# Mutating a minibinder against a Burkholderiaceae DUF4376 protein

Target, a DUF4376 domain-containing protein from Burkholderiaceae (possibly one domain of it): MGQKYAAYDEQGVITAYYDSVDSLPPPETRIVELTEKEWMDCISQQGWTVVNGGLVAPAQPTAEQMLNQARQAQAAMISAACERAITGGFQSAALGKPHTYPSNSTDQVNLAANVLSSLYPDCPENWTTLQLCADADGNWAYRHHSATQIQQVGTDSKAASMACLTKNADLQALISAAETIAAVQAIQWS

Starting design, a 65-residue minibinder: FEFKNKDPEFQALAKKYGKGFEFMLFLFNLDPDEMSEEELEDLFLEAVDAMRTGDFSFLKRFRMY

The predicted pose of the binder on its target:
Amino acid sequence: MGQKYAAYDEQGVITAYYDSVDSLPPPETRIVELTEKEWMDCISQQGWTVVNGGLVAPAQPTAEQMLNQARQAQAAMISAACERAITGGFQSAALGKPHTYPSNSTDQVNLAANVLSSLYPDCPENWTTLQLCADADGNWAYRHHSATQIQQVGTDSKAASMACLTKNADLQALISAAETIAAVQAIQWS
Amino acid sequence: FEFKNKDPEFQALAKKYGKGFEFMLFLFNLDPDEMSEEELEDLFLEAVDAMRTGDFSFLKRFRMY
């Protein structure tokens, strides 16, 4: 049964394991001698370090650190939900009845192009553009929109995304202000 | 808002295409006060070119949110 070693860098991070029988450390390697138990502990759990030549167990997170970790996780969940809501489509009654419009990144560019085309100064009075949308029965089709109608869809798109962004900002502020993990995790998109 | 460039040819473009450009800024949450005059003018001329040619590929670099 050989002597176990851990090699470590200038920050105390363990970089390799050696033993006196099977794998001798290179000369001038920063090493610490490990008992068999210490070696088992190091390979079983990340975060062991070497400080002043001595093996140091991973720090346990403080209550404050756990709370901040919970805040960060919750904030990321809410941001992701916001993005899904923005890119999940929006409603507009520009065609006289509510229709659903797509809103992923490509859809946003296509809508903006249609809106800008409708504002071209030499645009004919009978100008229309085809815009993909779904009726109340869920039937997707390219449907003709007048200049006024496609501009209304553009305005409705903006209103929908701003509503989502405002909700996200409000929920992020609540997450930041919450002082318990339970309170943080109670803050939901829905 | 109003462009600082007082060149008559530029001002004629701004009068003609300015509403479309302002709507674009609105859709993409672009604040002209946060852009340099050069950046704003370059973007405007891109928008004018897109409206004239029908090639709106430049919009792919922007997001509405």

The site was mostly helical. Its middle was the target's hydrophobic Ala112, Ala113, Val115, Leu116 and Leu119, flanked by Lys158 and a loop carrying Tyr120, Pro121 and Asp122. The binder's tail reached the target's Glu83, Ile86, Gln108 and Leu165. Below, residues numbered up to 65 are the binder's, and higher numbers are the target's.

All structures and binding effects were model predictions, and experiments might show otherwise.

## Trial 1: Met24 to Tyr

The variant with tyrosine in place of Met24 was predicted to fall far short of the starting design in binding. Met24, in the binder's first helix, had rested against the target's Leu116. The variant could not be placed reliably, so crowding by the rigid ring was only a possible explanation.

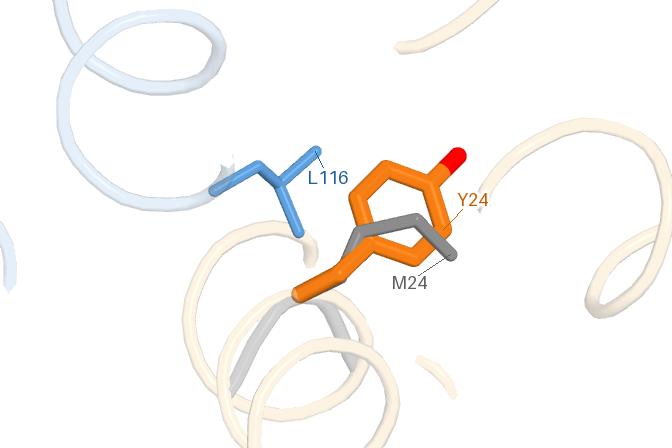
Tyrosine (orange) in place of Met24 (gray), with the target's Leu116 (blue). Here and below, any dashes link polar atoms that lie close in one sampled model; the description keeps to bonds found in a majority of the models.

## Trial 2: Lys16 to Phe

Carrying phenylalanine in place of Lys16, the binder was predicted to bind far worse than the starting design. This first-helix lysine had lain against the target's Pro121 and formed a salt bridge with Asp122, which phenylalanine cannot do. No dependable arrangement emerged, leaving the new contacts unknown.

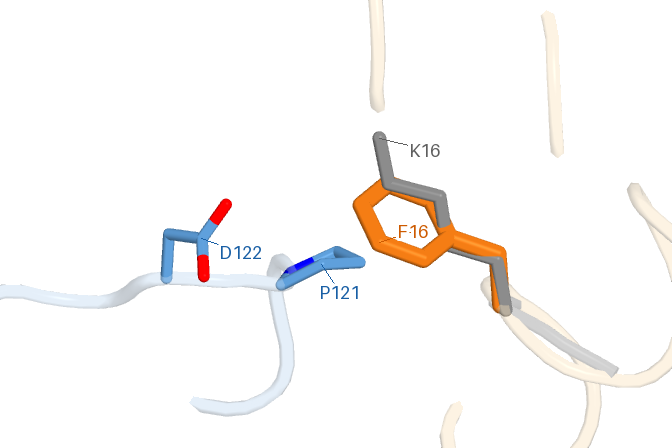
Phenylalanine in place of Lys16, with the target's Pro121 and Asp122.

## Trial 3: Tyr17 to Met, Arg63 to Tyr, Tyr65 to Trp

The computed effect of methionine in place of Tyr17, tyrosine in place of Arg63 and tryptophan in place of Tyr65 was detrimental to binding. Met17 kept the contacts with Tyr120 and Pro121. In the tail, position 63 lost its salt bridge to Glu83, and Trp65 traded Gln108 for Cys82. Leu27 and Met64 also left Ala112. No single mutation could be blamed.

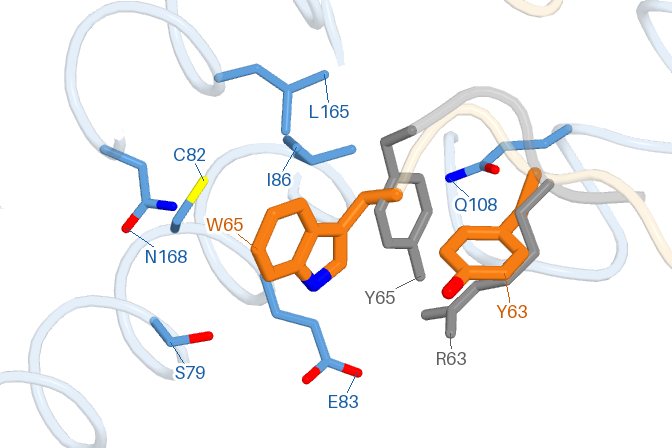
Tyrosine in place of Arg63 and tryptophan in place of Tyr65, with target residues including Cys82, Glu83, Ile86 and Gln108.

## Trial 4: Lys16 to Thr

Threonine in place of Lys16 weakened predicted binding. The short, neutral side chain still touched the target's Pro121 but made no salt bridge to Asp122, suggesting that the charge pair mattered.

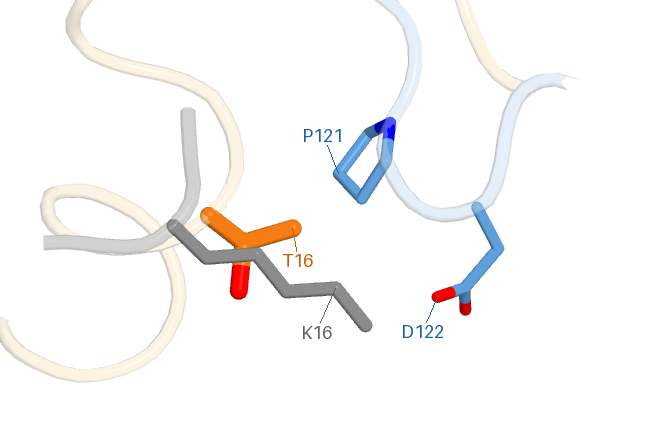
Threonine in place of Lys16, with the target's Pro121 and Asp122.

## Trial 5: Met24 to Phe, Met51 to Leu, Tyr65 to Arg

With phenylalanine in place of Met24, leucine in place of Met51 and arginine in place of Tyr65, modelled binding was worse. Phe24 and Leu51 kept their predecessors' partners. Arg65 only grazed Glu83 and Leu165, where the tyrosine ring had sat against both, plus Ile86 and Gln108. Lys60 left Val109 and Met64 left Ala112. A loosened tail was a plausible cause, though not an isolated one.

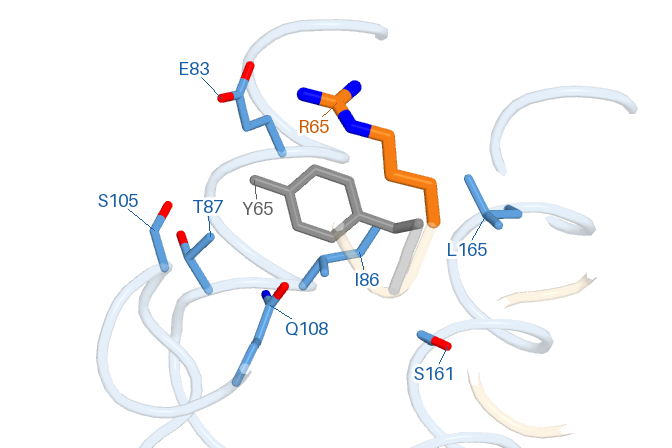
Arginine in place of Tyr65, with target residues including Glu83, Ile86, Gln108 and Leu165.

## Trial 6: Phe56 to Leu

Bearing leucine in place of Phe56, the binder was expected to bind less strongly. This loop position met the target's Ala113 and Leu116 either way, so the contacts did not explain the loss. Leucine may have covered them less fully.

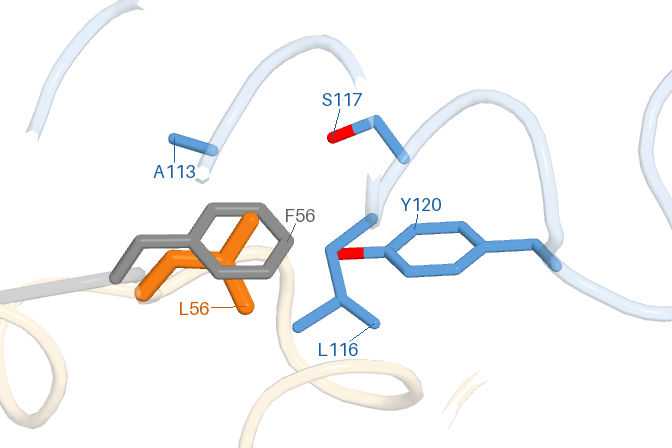
Leucine in place of Phe56, with the target's Ala113, Leu116, Ser117 and Tyr120.

## Trial 7: Lys16 to Arg

The variant with arginine in place of Lys16 outperformed the starting design in predicted binding. Arginine preserved both the Pro121 contact and the Asp122 salt bridge, while the binder's Lys19 gained contact with Leu119. Arginine's broad, charged end may have paired better with the carboxylate. This became the best design so far.

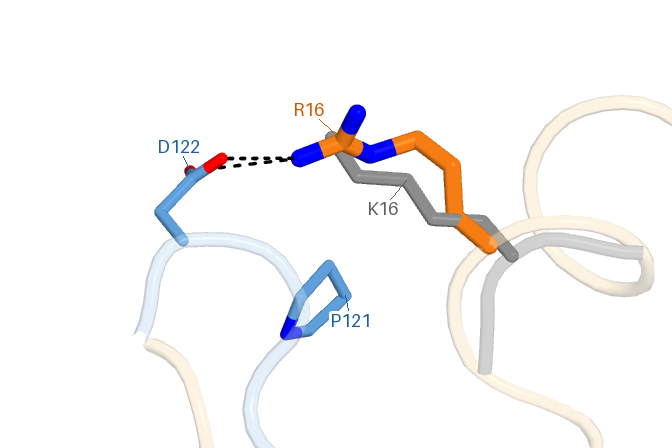
Arginine in place of Lys16, with the target's Pro121 and Asp122.

## Trial 8: Met24 to Leu

Carrying leucine in place of Met24, the binder was predicted to bind better than the best design so far. Both side chains met the target's Leu116, but the less flexible leucine may have paid less to settle there. Elsewhere, Leu59 gained Val109, while Met64 lost Ala112 and Tyr65 lost Leu165. Leu24 was carried forward with Arg16.

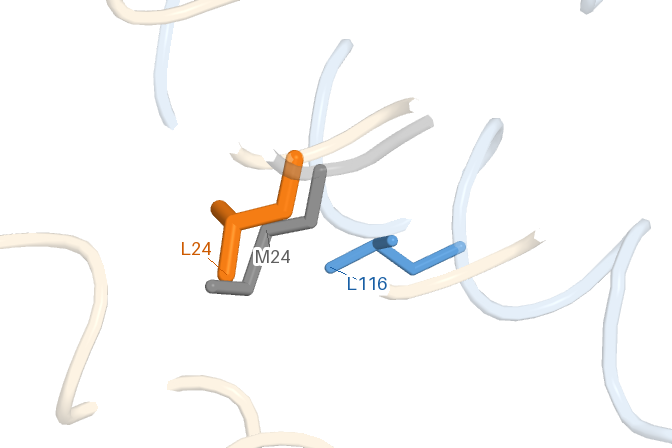
Leucine in place of Met24, with the target's Leu116.

## Trial 9: Lys6 to Ser, Leu24 to Phe, Phe56 to Tyr

The effect of serine in place of Lys6, phenylalanine in place of Leu24 and tyrosine in place of Phe56 on computed binding was strongly detrimental. Position 6 had no lasting target contact either way, Phe24 stayed on Leu116, and Tyr56 added hydrogen bonds to Ser117. Tyr65 regained Leu165 but lost Glu83, to which it had been hydrogen bonded. The cause was unresolved, although every ring tried at position 24 had accompanied a loss.

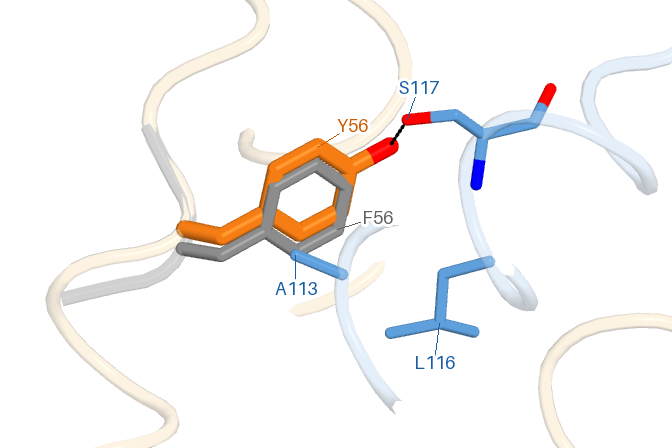
Tyrosine in place of Phe56, with the target's Ala113, Leu116 and Ser117.

## Trial 10: Arg16 to Ile

Isoleucine in place of Arg16 greatly weakened predicted binding. Arginine had engaged the target's Pro121 and Asp122, whereas the variant's position on the target was uncertain. The result again pointed to a need for positive charge here.

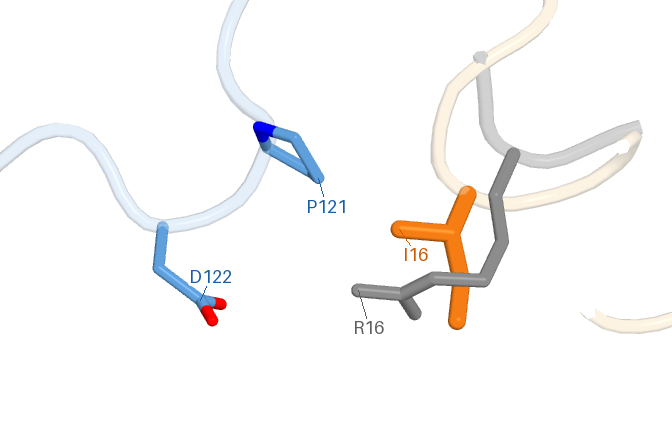
Isoleucine in place of Arg16, with the target's Pro121 and Asp122.

## Trial 11: Phe56 to Trp

With tryptophan in place of Phe56, modelled binding was far worse. Tryptophan kept Ala113 and Leu116 and exchanged packing against Ser117 for a hydrogen bond. Met51, however, lost Leu116, and Met64's backbone lost its hydrogen bond to Gln108. In these surroundings, the larger ring may have displaced other parts of the binder.

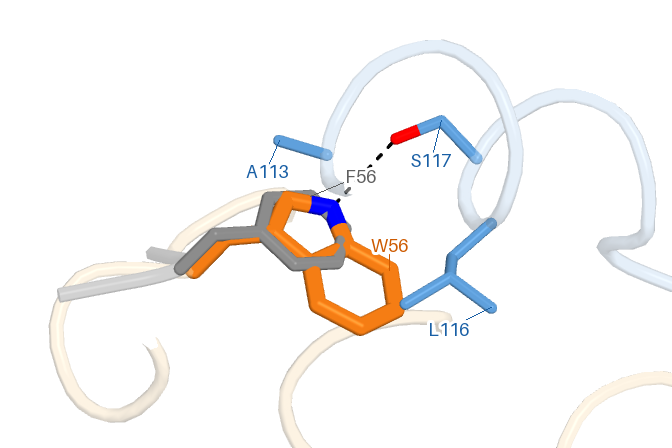
Tryptophan in place of Phe56, with the target's Ala113, Leu116 and Ser117.

## Trial 12: Arg16 to Tyr, Gly20 to Ala, Tyr65 to Arg

Bearing tyrosine in place of Arg16, alanine in place of Gly20 and arginine in place of Tyr65, the binder was expected to bind much less strongly. Tyr16 reduced the Asp122 salt bridge to a hydrogen bond, while Ala20 met Leu119. Arg65 gave up Glu83, Ile86 and Thr87, merely brushing Leu165. Met51 also lost Leu116, and Lys60 lost Val109. Any of the mutations could have contributed.

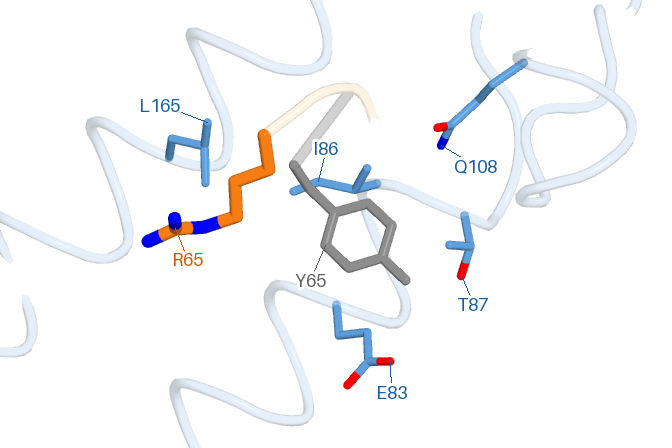
Arginine in place of Tyr65, with the target's Glu83, Ile86, Thr87, Gln108 and Leu165.

## Trial 13: Met51 to Val

The variant with valine in place of Met51 fell far below the best design so far in predicted binding. This second-helix position still touched the target's Leu116 and Tyr120, and Tyr65 regained Leu165, so the contacts offered no explanation. Valine's shorter reach or lower helix propensity might have been responsible.

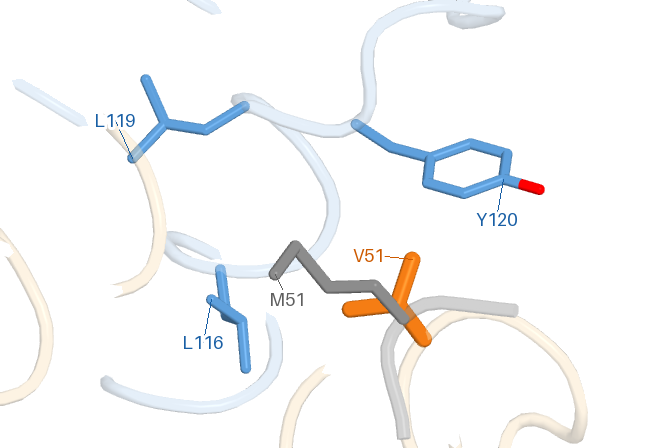
Valine in place of Met51, with the target's Leu116, Leu119 and Tyr120.

## Trial 14: Phe26 to Arg, Phe56 to Tyr, Met64 to Ser

Carrying arginine in place of Phe26, tyrosine in place of Phe56 and serine in place of Met64, the binder was predicted to bind worse. Phe26 had lain against Lys158 and hydrogen bonded to it through the backbone. Arg26 hardly reached it, perhaps because like charges repel. Tyr56 again bonded to Ser117, and Ser64 swapped packing against Gln108 for another hydrogen bond. The individual effects could not be separated.

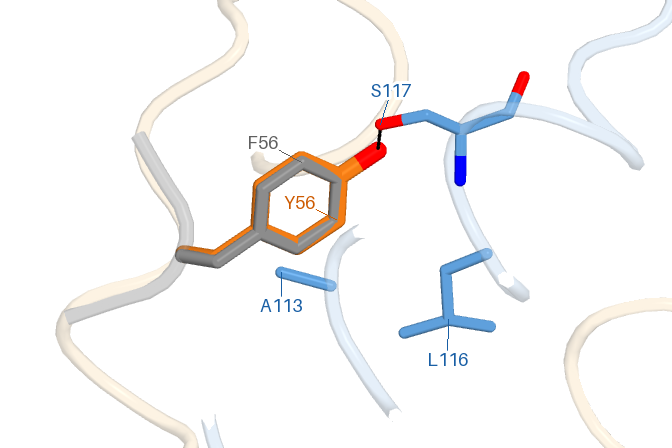
Tyrosine in place of Phe56, with the target's Ala113, Leu116 and Ser117.

## Trial 15: Lys19 to Tyr

The computed effect of tyrosine in place of Lys19 on binding was detrimental. The ring, in the first helix, settled against the target's Leu119, which lysine had by then only skimmed, but Tyr65 lost its hydrogen bond to Glu83. Whether that distant change caused the decline was unclear.

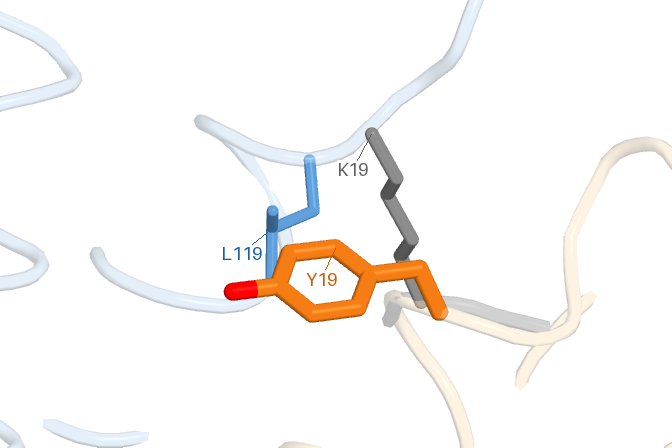
Tyrosine in place of Lys19, with the target's Leu119.

## Trial 16: Phe26 to His

Histidine in place of Phe26 weakened predicted binding. Both the packing and the backbone hydrogen bond with the target's Lys158 survived, leaving no obvious cause. A smaller, more polar ring may have suited the lysine's hydrocarbon stem less well.

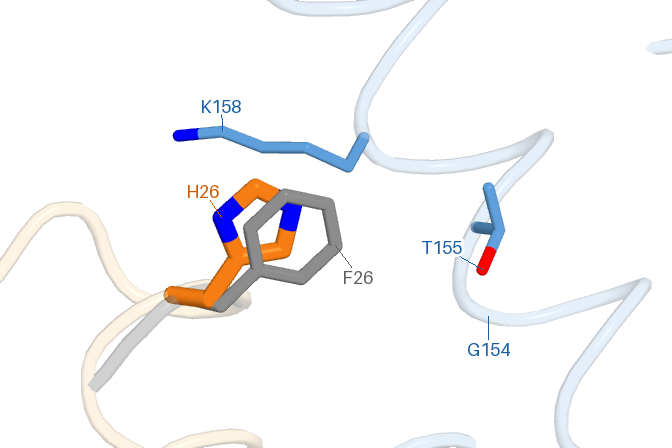
Histidine in place of Phe26, with the target's Gly154, Thr155 and Lys158.

## Trial 17: Asn29 to Tyr, Ala47 to Leu, Phe56 to Trp

With tyrosine in place of Asn29, leucine in place of Ala47 and tryptophan in place of Phe56, modelled binding was better, and all three were kept. Asn29, in a loop, had only hydrogen bonded to Lys158. Tyr29 bonded to that residue's backbone and lay against both it and Met162. Leu47, in the second helix, reached Leu116, where alanine had made no lasting contact. Trp56 retained Ala113, Leu116 and Ser117.

Around them, Met51 shifted from Leu116 to Leu119 and Leu27 from Ala112 to Leu116, while Phe26 gained Thr155 and Tyr17 lost Tyr120. Since Trp56 alone had fared far worse, its companions presumably either accommodated it or outweighed its cost.

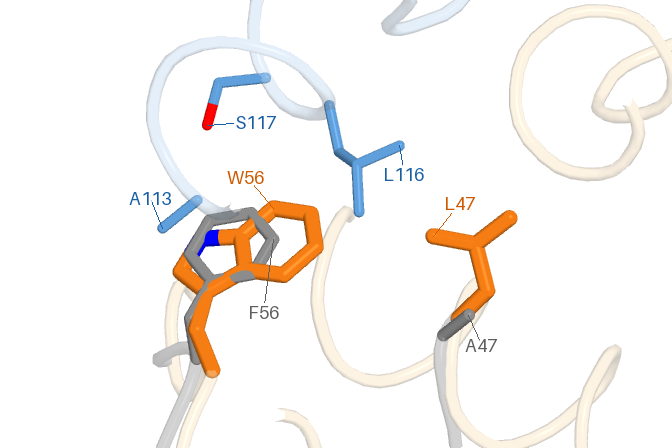
Leucine in place of Ala47 and tryptophan in place of Phe56, with the target's Ala113, Leu116 and Ser117.

## The resulting design

The best design overall carried Arg16, Leu24, Tyr29, Leu47 and Trp56. It was predicted to bind far better than the start, with a confidently modelled interface.

Final sequence: FEFKNKDPEFQALAKRYGKGFEFLLFLFYLDPDEMSEEELEDLFLELVDAMRTGDWSFLKRFRMY

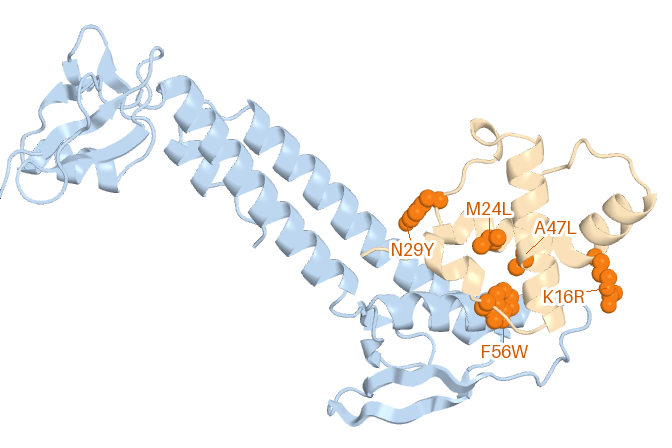
The final complex, with the target pale blue, the binder pale orange and side chains differing from the start as orange spheres.

## What this target wanted from a binder

The predictions favored hydrophobic cover around the target's Leu116, supplied by the binder's Leu24, Leu27, Leu47, Trp56 and Leu59, with Phe23, Phe28 and Met51 alongside. Leucine was preferred at position 24, methionine over valine at 51, and phenylalanine over leucine at 56. Tryptophan at 56 fared well only together with Tyr29 and Leu47.

At the edges, they favored a positive side chain at position 16, preferably arginine, facing the target's Asp122. Phe26 suited Lys158, which Tyr29 also covered. Tyr65 remained against Glu83, Ile86 and Thr87, though its replacements were tried only in combinations.

The predictions argued against neutral residues at 16, aromatic rings at 24, tyrosine at 19 and more polar side chains at 26. Extra hydrogen bonds to the target's Ser117 were no guide to improvement, since every variant that gained them was predicted to bind worse.